# An Antibody Against the Anoxybacillus Sulfur Transfer Protein

The surface covered by this antibody Fv combines hydrophobic side chains and glutamates on β-strands with a neighboring loop that leads into a helix. It belongs to an Anoxybacillus sulfur transfer protein involved in thiamine biosynthesis.

Target sequence: MRCIINGEMIDLPAHIRTVAQLLHHFHIHEKIAIVEINMEIIPKAHYGHKQIADGDRIEIVHFVGGG

Starting design: VH: QVQLQQSGAELVKPGASVKLSCTPSGFTSTIFMFQWVKQRPEQGLEWIGRIFPEVGKAKYDPKFQGKATITADTSSNTAYLQLSSLTSEDTAVYYCASSFSEDENYGILSYWGQGTTVTVSS VL: DIEMTQSPSSLGVSVGEKVTMSCKSSQNLDSSDGSLKYFAWYQQKPGQSPKLLIYWASTRASGVPDRFTGTGSGTDFTLTISSVKAEDLAVYYCQQYRSSLLTFGAGTKLELK

Predicted complex (target, then binder):
């Protein structure tokens, strides 16, 4: 699967299907991450179920000031 | 209490540029996101764009691409809005805004600055 | 781009009246599981900054009196003021935040008859 992540074209392993799995793949903790897919703001409660599709444009912001 | 403090009023000539600032006070944590909203006299609210200061990447309504430049300085916890090539259509009040929690949707604008009036004299 | 259409543009009222105003979006504002509605109302009194009134379509922001009620889902949303007070005279703006390209309605002005 190929997505545009933070402006860069990235090939993802086939097992990456959800936002939660995407964040885990990049070693990003869900609690400190904000995700947009094709400009839709994804609520953190939906990270476990929100599917990623080929060609999706994804913005990931991880906030590290907590601490 | 929690406030977004904006820079003072601007009176500027057509063709000039202006840079507005927004600085939070009373917050217990770093502001993760700033949004900018335009309101022309006796008109509605127009979203300009937003920035996540830690990433430094701004997003704009296409209408403001090339007009507005949004930046932030994490060391001073300050966001900026620069407006270029000013015309009478840029005469407005400009608000900065943010949300109350990164665990909520950041599109909910729970905190608003007092606004900065920009007047472009012909 | 998600368009937000408010009606009416202005509304003349007497103190104590019940009023409703409407906002329609060009796209469905429900989350994919239907549990959330990406919709808010703002109040702006003359000479003041906008103030968050209602978010998630029906949740009142802190300090907002219970005479303000938000309802709706999908593309149709309503703000109701059960008994208008003089302090409620303002412009009311709807807003969607399903898209990160935020958009507002043109406003409904509530004024005295």
């Amino acid at each position: 699967m190929r997505c545009i992540i933070n402006g860069e074209m990235i090939d993802l392993p086939a097992h990456i299907r959800t936002v939660a799995q995407l964040l885990h793949h990049f070693h990003i903790h869900e609690k400190i991450a904000i995700v947009e897919i094709n400009m839709e703001i994804i609520p953190k409660a939906h990270y476990g179920h929100k599917q990623i599709a080929d060609g999706d444009r994804i913005e990931i912001v991880h906030f590290v000031g907590g601490g | 209490q929690v406030q977004l403090q904006q820079s003072g009023a601007e009176l500027v000539k057509p063709g000039a540029s202006v840079k507005l600032s927004c600085t939070p006070s009373g917050f217990t944590s770093t502001i993760f996101m700033f949004q900018w909203v335009k309101q022309r006299p006796e008109q509605g609210l127009e979203w300009i764009g937003r920035i996540f200061p830690e990433v430094g990447k701004a997003k704009y309504d296409p209408k403001f691409q090339g007009k507005a430049t949004i930046t932030a300085d994490t060391s001073s916890n300050t966001a900026y809005l620069q407006l270029s090539s000013l015309t009478s259509e840029d005469t407005a009040v400009y608000y900065c805004a943010s949300s109350f929690s990164e665990d909520e949707n950041y599109g909910i604008l729970s905190y608003w600055g007092q606004g900065t009036t920009v007047t472009v004299s012909s | 781009d998600i368009e937000m259409t408010q009606s009416p543009s202005s509304l003349g009222v007497s103190v104590g009246e019940k009023v409703t105003m409407s906002c329609k979006s060009s796209q469905n504002l429900d989350s994919s599981d239907g549990s959330l509605k990406y919709f808010a109302w703002y109040q702006q009194k003359p000479g003041q900054s906008p103030k968050l009134l209602i978010y998630w379509a029906s949740t009142r922001a802190s300090g907002v009196p219970d005479r303000f009620t938000g309802t709706g889902s999908g593309t149709d949303f309503t703000l109701t003021i059960s008994s208008v007070k003089a302090e409620d005279l303002a412009v009311y703006y709807c807003q969607q935040y399903r898209s990160s390209l935020l958009t507002f309605g043109a406003g409904t002005k509530l004024e005295l008859k």

All structures and binding effects described here are computed predictions, and none has been measured. Antibody residues are marked HC (heavy chain) or LC (light chain) and numbered sequentially along each chain; unmarked residues are the target's. Each candidate is built on and compared with the template, the best design so far.

## Candidate 1

HC R50L + HC N105R replaces an arginine salt-bridged to E36 and an asparagine resting against I41. Predicted binding is weaker, and the starting design remains the template. No reliable bound arrangement emerges. Leaving E36 without this charged partner could be costly, as could crowding I41 with a long arginine.

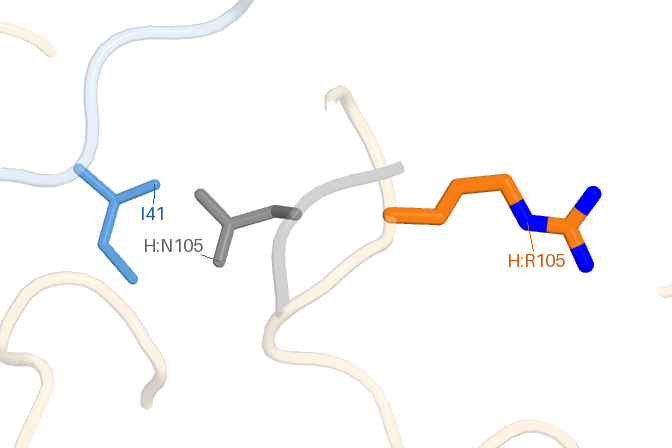
HC N105R beside target I41, with the old side chain gray, the new one orange and the target blue. The close-ups each come from a single predicted structure, whose polar contacts are dashed; the discussion ignores those that don't recur across predictions.

## Candidate 2

In LC S31E + LC R98Q + LC S99P, the outgoing arginine forms a salt bridge with E40 and a backbone hydrogen bond with I41. LC S31 grazes H46, and LC S99 grazes M39 and I41. The swaps are expected to reduce affinity greatly. The new contacts are uncertain, but proline may distort the stretch of backbone that pairs with the target loop.

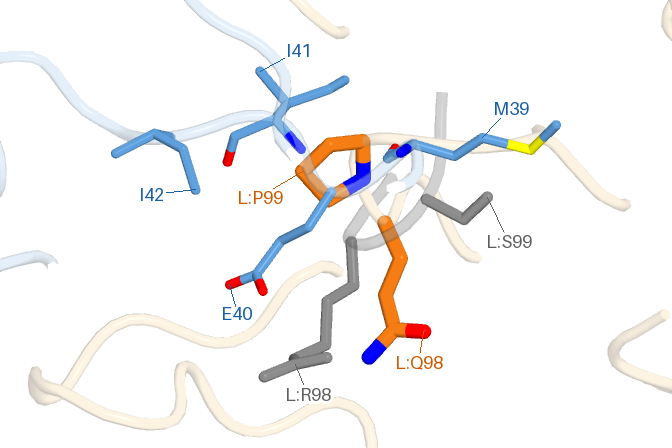
LC R98Q + LC S99P, overlaid on the template's pose, near target M39, E40 and I41.

## Candidate 3

HC T30N + HC K57R changes residues that make no lasting contact with the target. Predicted binding is essentially unchanged, and the template stays. HC R57 reaches E59 to form a salt bridge, though an exposed ion pair may barely repay the cost of shedding water.

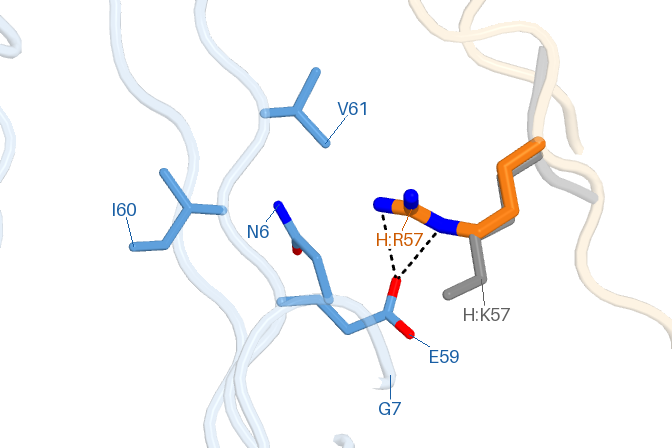
HC K57R near target N6, E59, I60 and V61.

## Candidate 4

HC E54V + LC Y38F alters a glutamate that lies against F63 and hydrogen-bonds to the V64 backbone, and a tyrosine that leans on P43. The pair is expected to reduce affinity. The complex cannot be placed with confidence. Both swaps remove hydrogen-bonding groups, and either loss could matter.

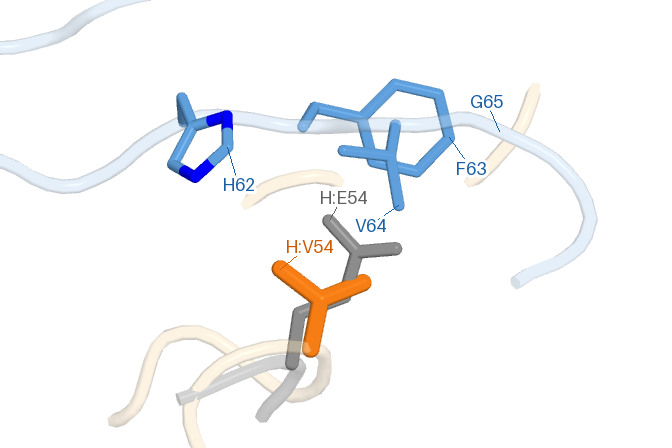
HC E54V beside target F63 and V64.

## Candidate 5

Of the residues changed by HC T30A + HC D103N + HC Y106N, only the tyrosine steadily engages the target, covering I34, E36 and I41 and hydrogen-bonding to E36. Predicted binding is far weaker. With no dependable structure to inspect, the likeliest cause is that asparagine is too small and polar to span the isoleucines.

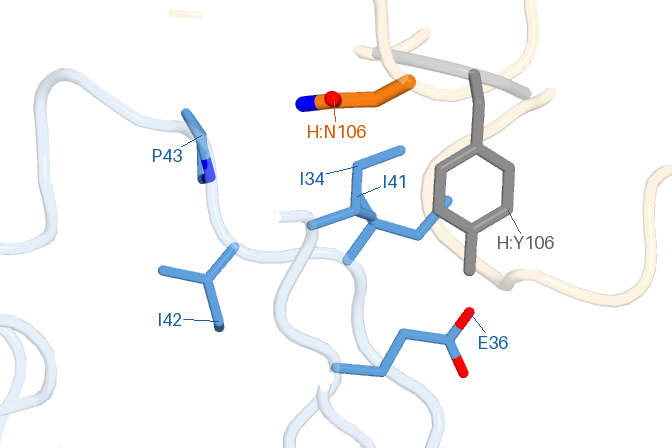
HC Y106N among target I34, E36 and I41.

## Candidate 6

HC F100S + HC N105P edits CDR-H3, where the phenylalanine has no regular target partner and the asparagine touches I41. Predicted binding is stronger, and both swaps enter the template. Neither new residue holds a contact, so the interface does not explain the gain. Proline may help set the loop's shape, but its effect is not isolated.

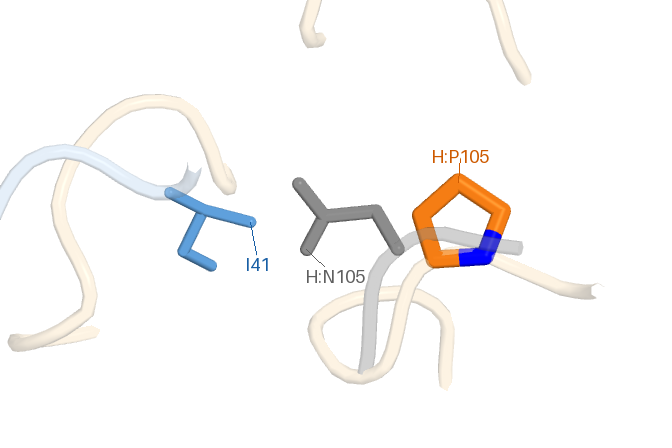
HC N105P near target I41.

## Candidate 7

HC T30N + HC F32Y + HC K57R combines the swaps of candidate 3 with a hydroxyl on the ring that sits against I34 and F63. The set is expected to enhance affinity and is carried forward. HC Y32 keeps the same partners, HC R57 brushes E59, I60 and V61, and HC Y106 stops packing against E36. Since the other swaps were neutral earlier, tyrosine is the likely contributor, although the template has changed in between.

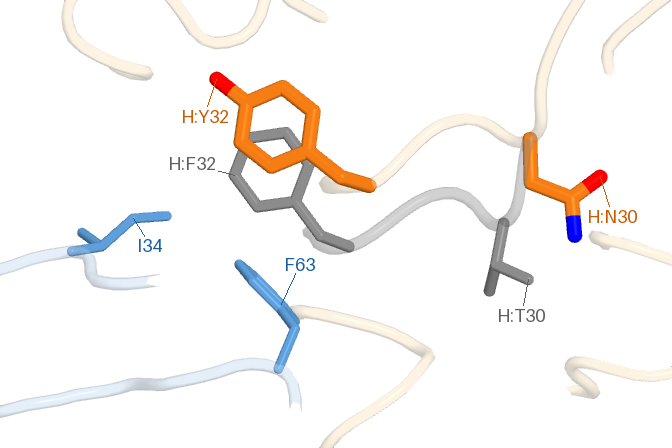
HC T30N + HC F32Y with target I34 and F63.

## Candidate 8

HC G107K + LC S99L + LC L101D acts around the target loop: the glycine skims I41, the serine skims M39 and I41, and the leucine rests on M39. Predicted binding is much weaker. No trustworthy pose results. Added bulk and charge probably fit poorly against these hydrophobic side chains.

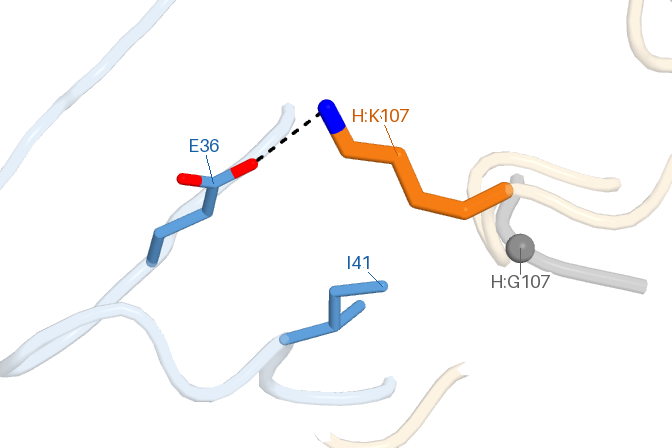
HC G107K near target E36 and I41.

## Candidate 9

LC S31T + LC S100A replaces two serines. The first lightly touches H46; the second contacts I41 and hydrogen-bonds to E36 and the M39 backbone. Stronger binding is predicted, making this the template. LC T31 now packs against H46, LC A100 retains the backbone-to-backbone bond with M39, and LC Y38 gains contact with I41. Better packing may outweigh the lost hydroxyl.

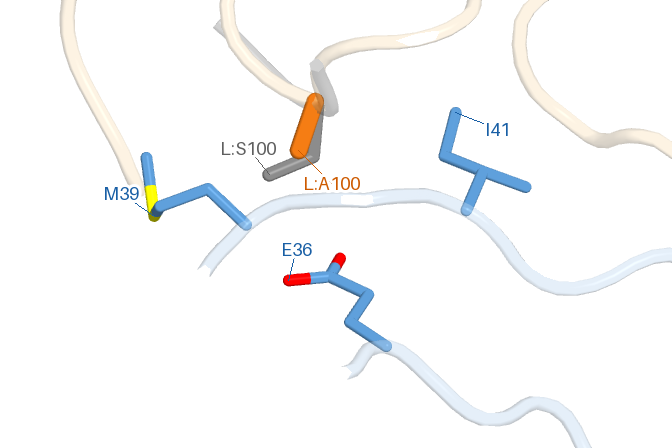
LC S100A beside target E36, M39 and I41.

## Candidate 10

In HC F34Y + HC R57A + LC R98K, the old phenylalanine has no stable target contact, HC R57 grazes N6 and E59, and LC R98 forms a salt bridge with E40. Predicted affinity stays about level, so the swaps are not kept. LC K98 loses the salt bridge but preserves packing against E40 and the backbone bond to I41, suggesting that the ion pair is dispensable.

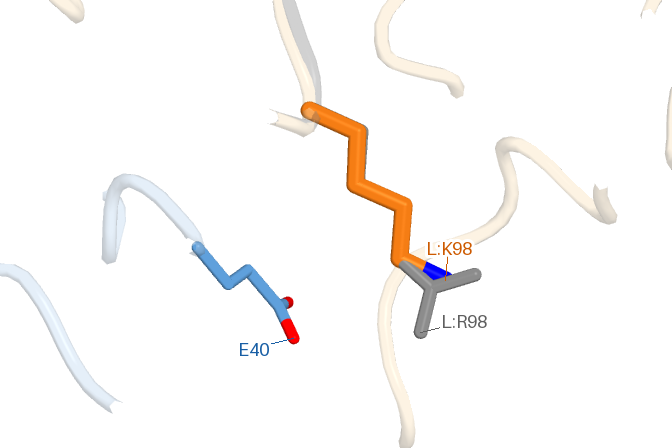
LC R98K beside target E40.

## Candidate 11

HC M33A + HC A58T + LC R98K again replaces the arginine paired with E40, now alongside residues without persistent target contacts. This combination is expected to enhance affinity and becomes the template. LC K98 behaves as before, HC A33 and HC T58 find no steady partners, and HC K59 loses its salt bridge to E36. These contacts leave the improvement unexplained; an indirect effect on the heavy-chain loops is possible.

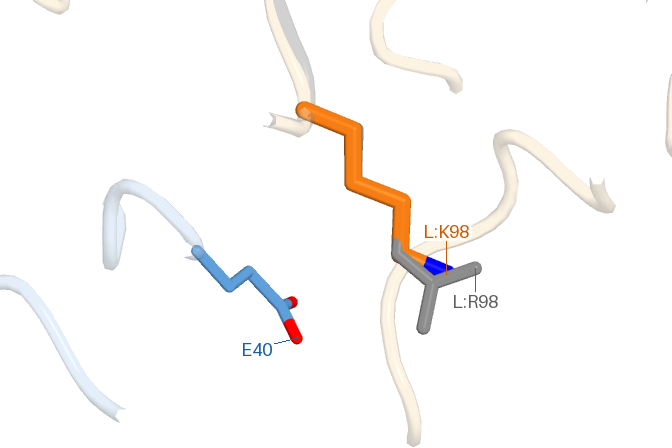
LC R98K and target E40.

## Candidate 12

HC Y32F + HC Y106L changes the tyrosines flanking I34. The first also touches F63, while the second touches I41 and hydrogen-bonds to E36. A large reduction in affinity is expected. HC F32 keeps its partners, but HC L106 retains only I41. Losing I34 and E36 probably accounts for much of the drop, in keeping with candidate 5.

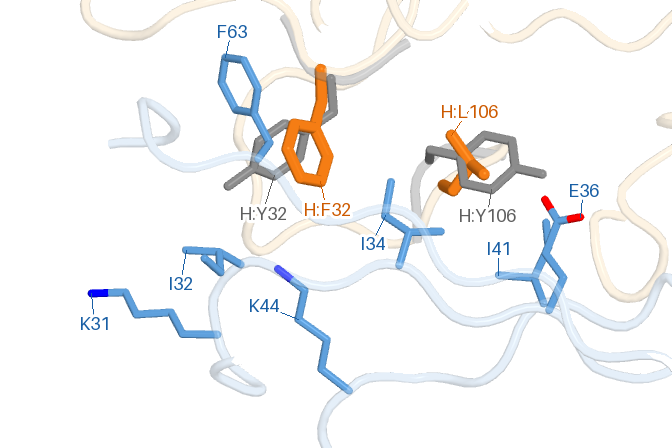
HC Y32F + HC Y106L around target I34, E36, I41 and F63.

## Candidate 13

HC Y32A + LC L36Y shrinks the residue against I34 and F63 and enlarges the one against P43 and H46. Predicted binding weakens. HC A32 loses I34, LC Y36 trades P43 for A45, and contacts of LC D33 with H49 and LC Y38 packing with E40 disappear. A new salt bridge from HC R50 to E59 and a hydrogen bond from HC R57 to N6 apparently cannot compensate.

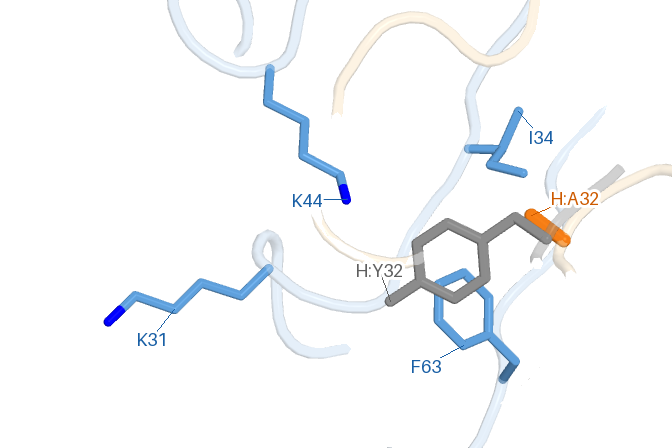
HC Y32A near target I34 and F63.

## Candidate 14

HC F52L + HC R57K + LC S32T replaces a ring lying across I34 and V61, an arginine bonded to E59 and the I60 backbone, and a serine just reaching K50. Predicted binding is far weaker. HC L52 holds only V61, HC K57 keeps only the salt bridge, and LC T32 hydrogen-bonds to K50. Uncovering I34 is the leading explanation, since candidate 10 tolerated losing the arginine on an earlier template.

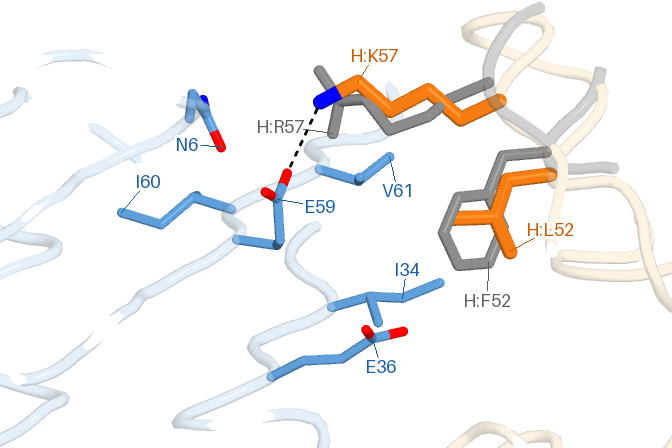
HC F52L + HC R57K with target I34, E59, I60 and V61.

## Candidate 15

HC F52L + LC L36H + LC Y38D edits the same ring, the leucine on P43 and H46, and a tyrosine that lies along E40, I41 and P43, hydrogen-bonding to E40 and the I41 backbone. The swaps are expected to reduce affinity sharply. The bound geometry is unresolved. Aspartate could repel E40 while giving up the ring's packing, but HC F52L may also contribute.

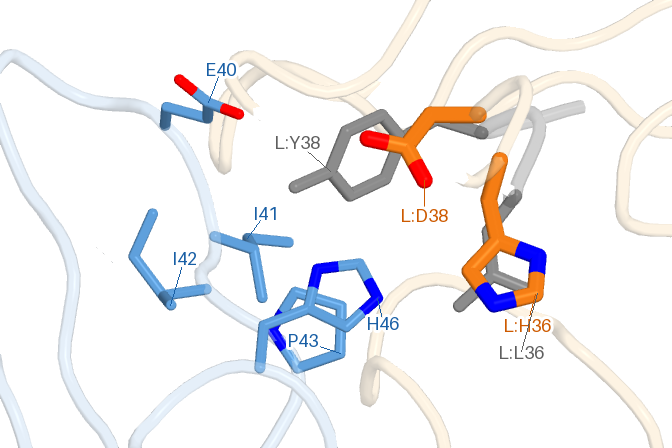
LC L36H + LC Y38D near target E40, I41, P43 and H46.

## Candidate 16

HC Y32F + HC E54D + LC S35N makes conservative changes to the tyrosine on I34 and F63, the glutamate on F63, and a serine hydrogen-bonded to H46. Weaker binding is predicted. Both heavy-chain positions keep their packing, but LC N35 lets go of H46, LC L36 leaves P43, and HC R57 loses its bond to I60. Several small losses may add up.

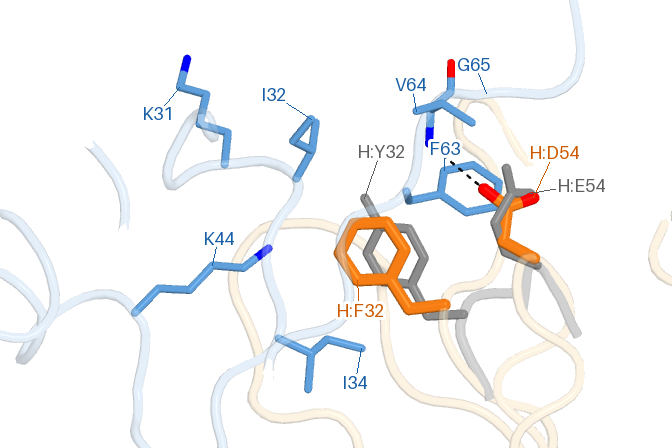
HC Y32F + HC E54D near target I34, F63 and V64.

## Candidate 17

In HC T28S + HC P105E + LC K98P, the threonine and proline being replaced only brush G67 and I41, respectively. The lysine lies against E40 and shares a backbone hydrogen bond with I41. Predicted binding is much weaker. Although the new pose is uncertain, LC P98 may disturb the backbone pairing, and HC E105 may bring charge too near I41.

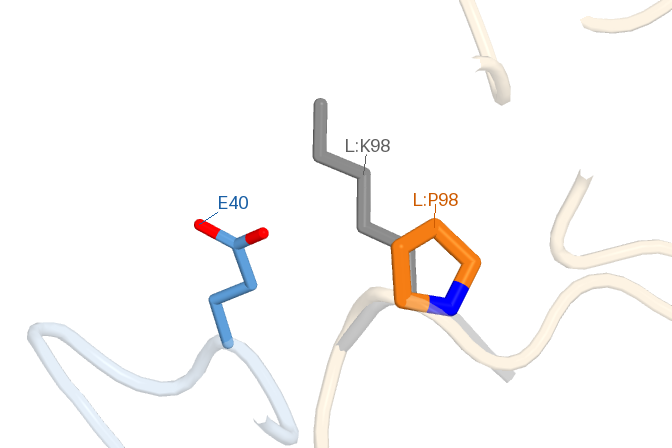
LC K98P beside target E40.

## Candidate 18

HC Y32L + LC Y38L puts leucines in place of the ring on I34 and F63 and the ring along E40, I41 and P43. The pair is expected to reduce affinity. HC L32 keeps its partners, whereas LC L38 loses the hydrogen bonds and scarcely reaches I41 and P43. LC K98 also stops packing against E40, so the light-chain swap is the more visible suspect.

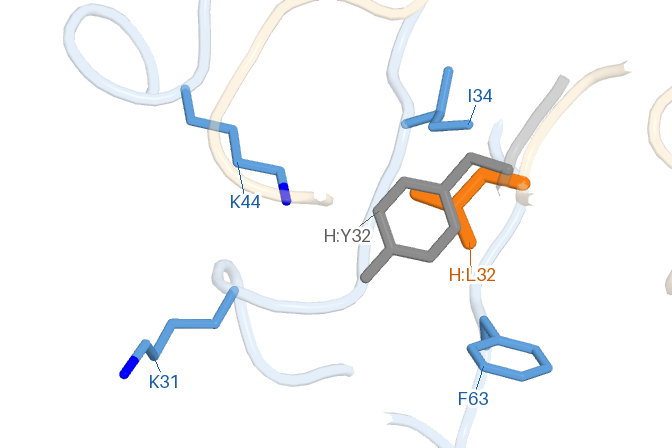
HC Y32L beside target I34 and F63.

## What the target wants

The best design overall is candidate 11, with far stronger predicted binding than the start. It accumulates the swaps of candidates 6, 7, 9 and 11.

Final design: VH: QVQLQQSGAELVKPGASVKLSCTPSGFTSNIYAFQWVKQRPEQGLEWIGRIFPEVGRTKYDPKFQGKATITADTSSNTAYLQLSSLTSEDTAVYYCASSSSEDEPYGILSYWGQGTTVTVSS VL: DIEMTQSPSSLGVSVGEKVTMSCKSSQNLDTSDGSLKYFAWYQQKPGQSPKLLIYWASTRASGVPDRFTGTGSGTDFTLTISSVKAEDLAVYYCQQYKSALLTFGAGTKLELK

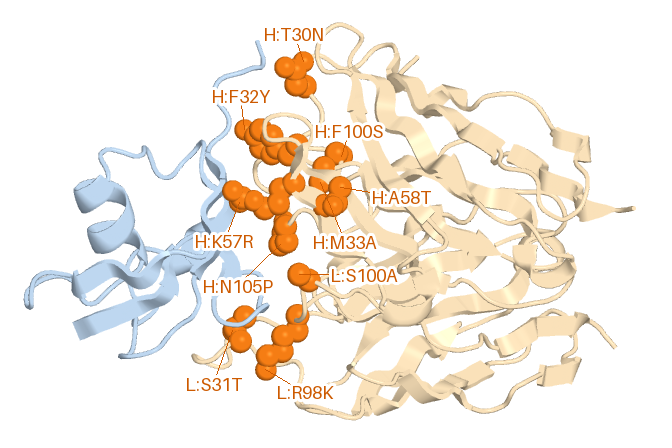
The final complex, with the target pale blue, the antibody pale orange and side chains that differ from the start as orange spheres.

The predictions favor aromatic cover around target I34: HC Y32 extends toward F63, HC F52 toward V61, and HC Y106 toward I41. Neighboring E36 takes polar partners, namely the HC Y106 hydroxyl and the positive charge of HC R50.

Along the target loop and helix, they favor tyrosine at LC 38 for both packing and hydrogen bonding, leucines at LC 36 and LC 101 against P43 and M39, and small polar residues at LC 31 and LC 35 beside H46. LC 98 and LC 100 pair with the target through their backbones, accepting arginine or lysine at the first and serine or alanine at the second.

The predictions disfavor combinations that shrink the central rings, put proline at LC 98 or LC 99, or add charge beside M39 and I41. Salt bridges to E40 and E59 appear less important than close packing. Because the swaps come in groups, these preferences for individual positions remain inferences.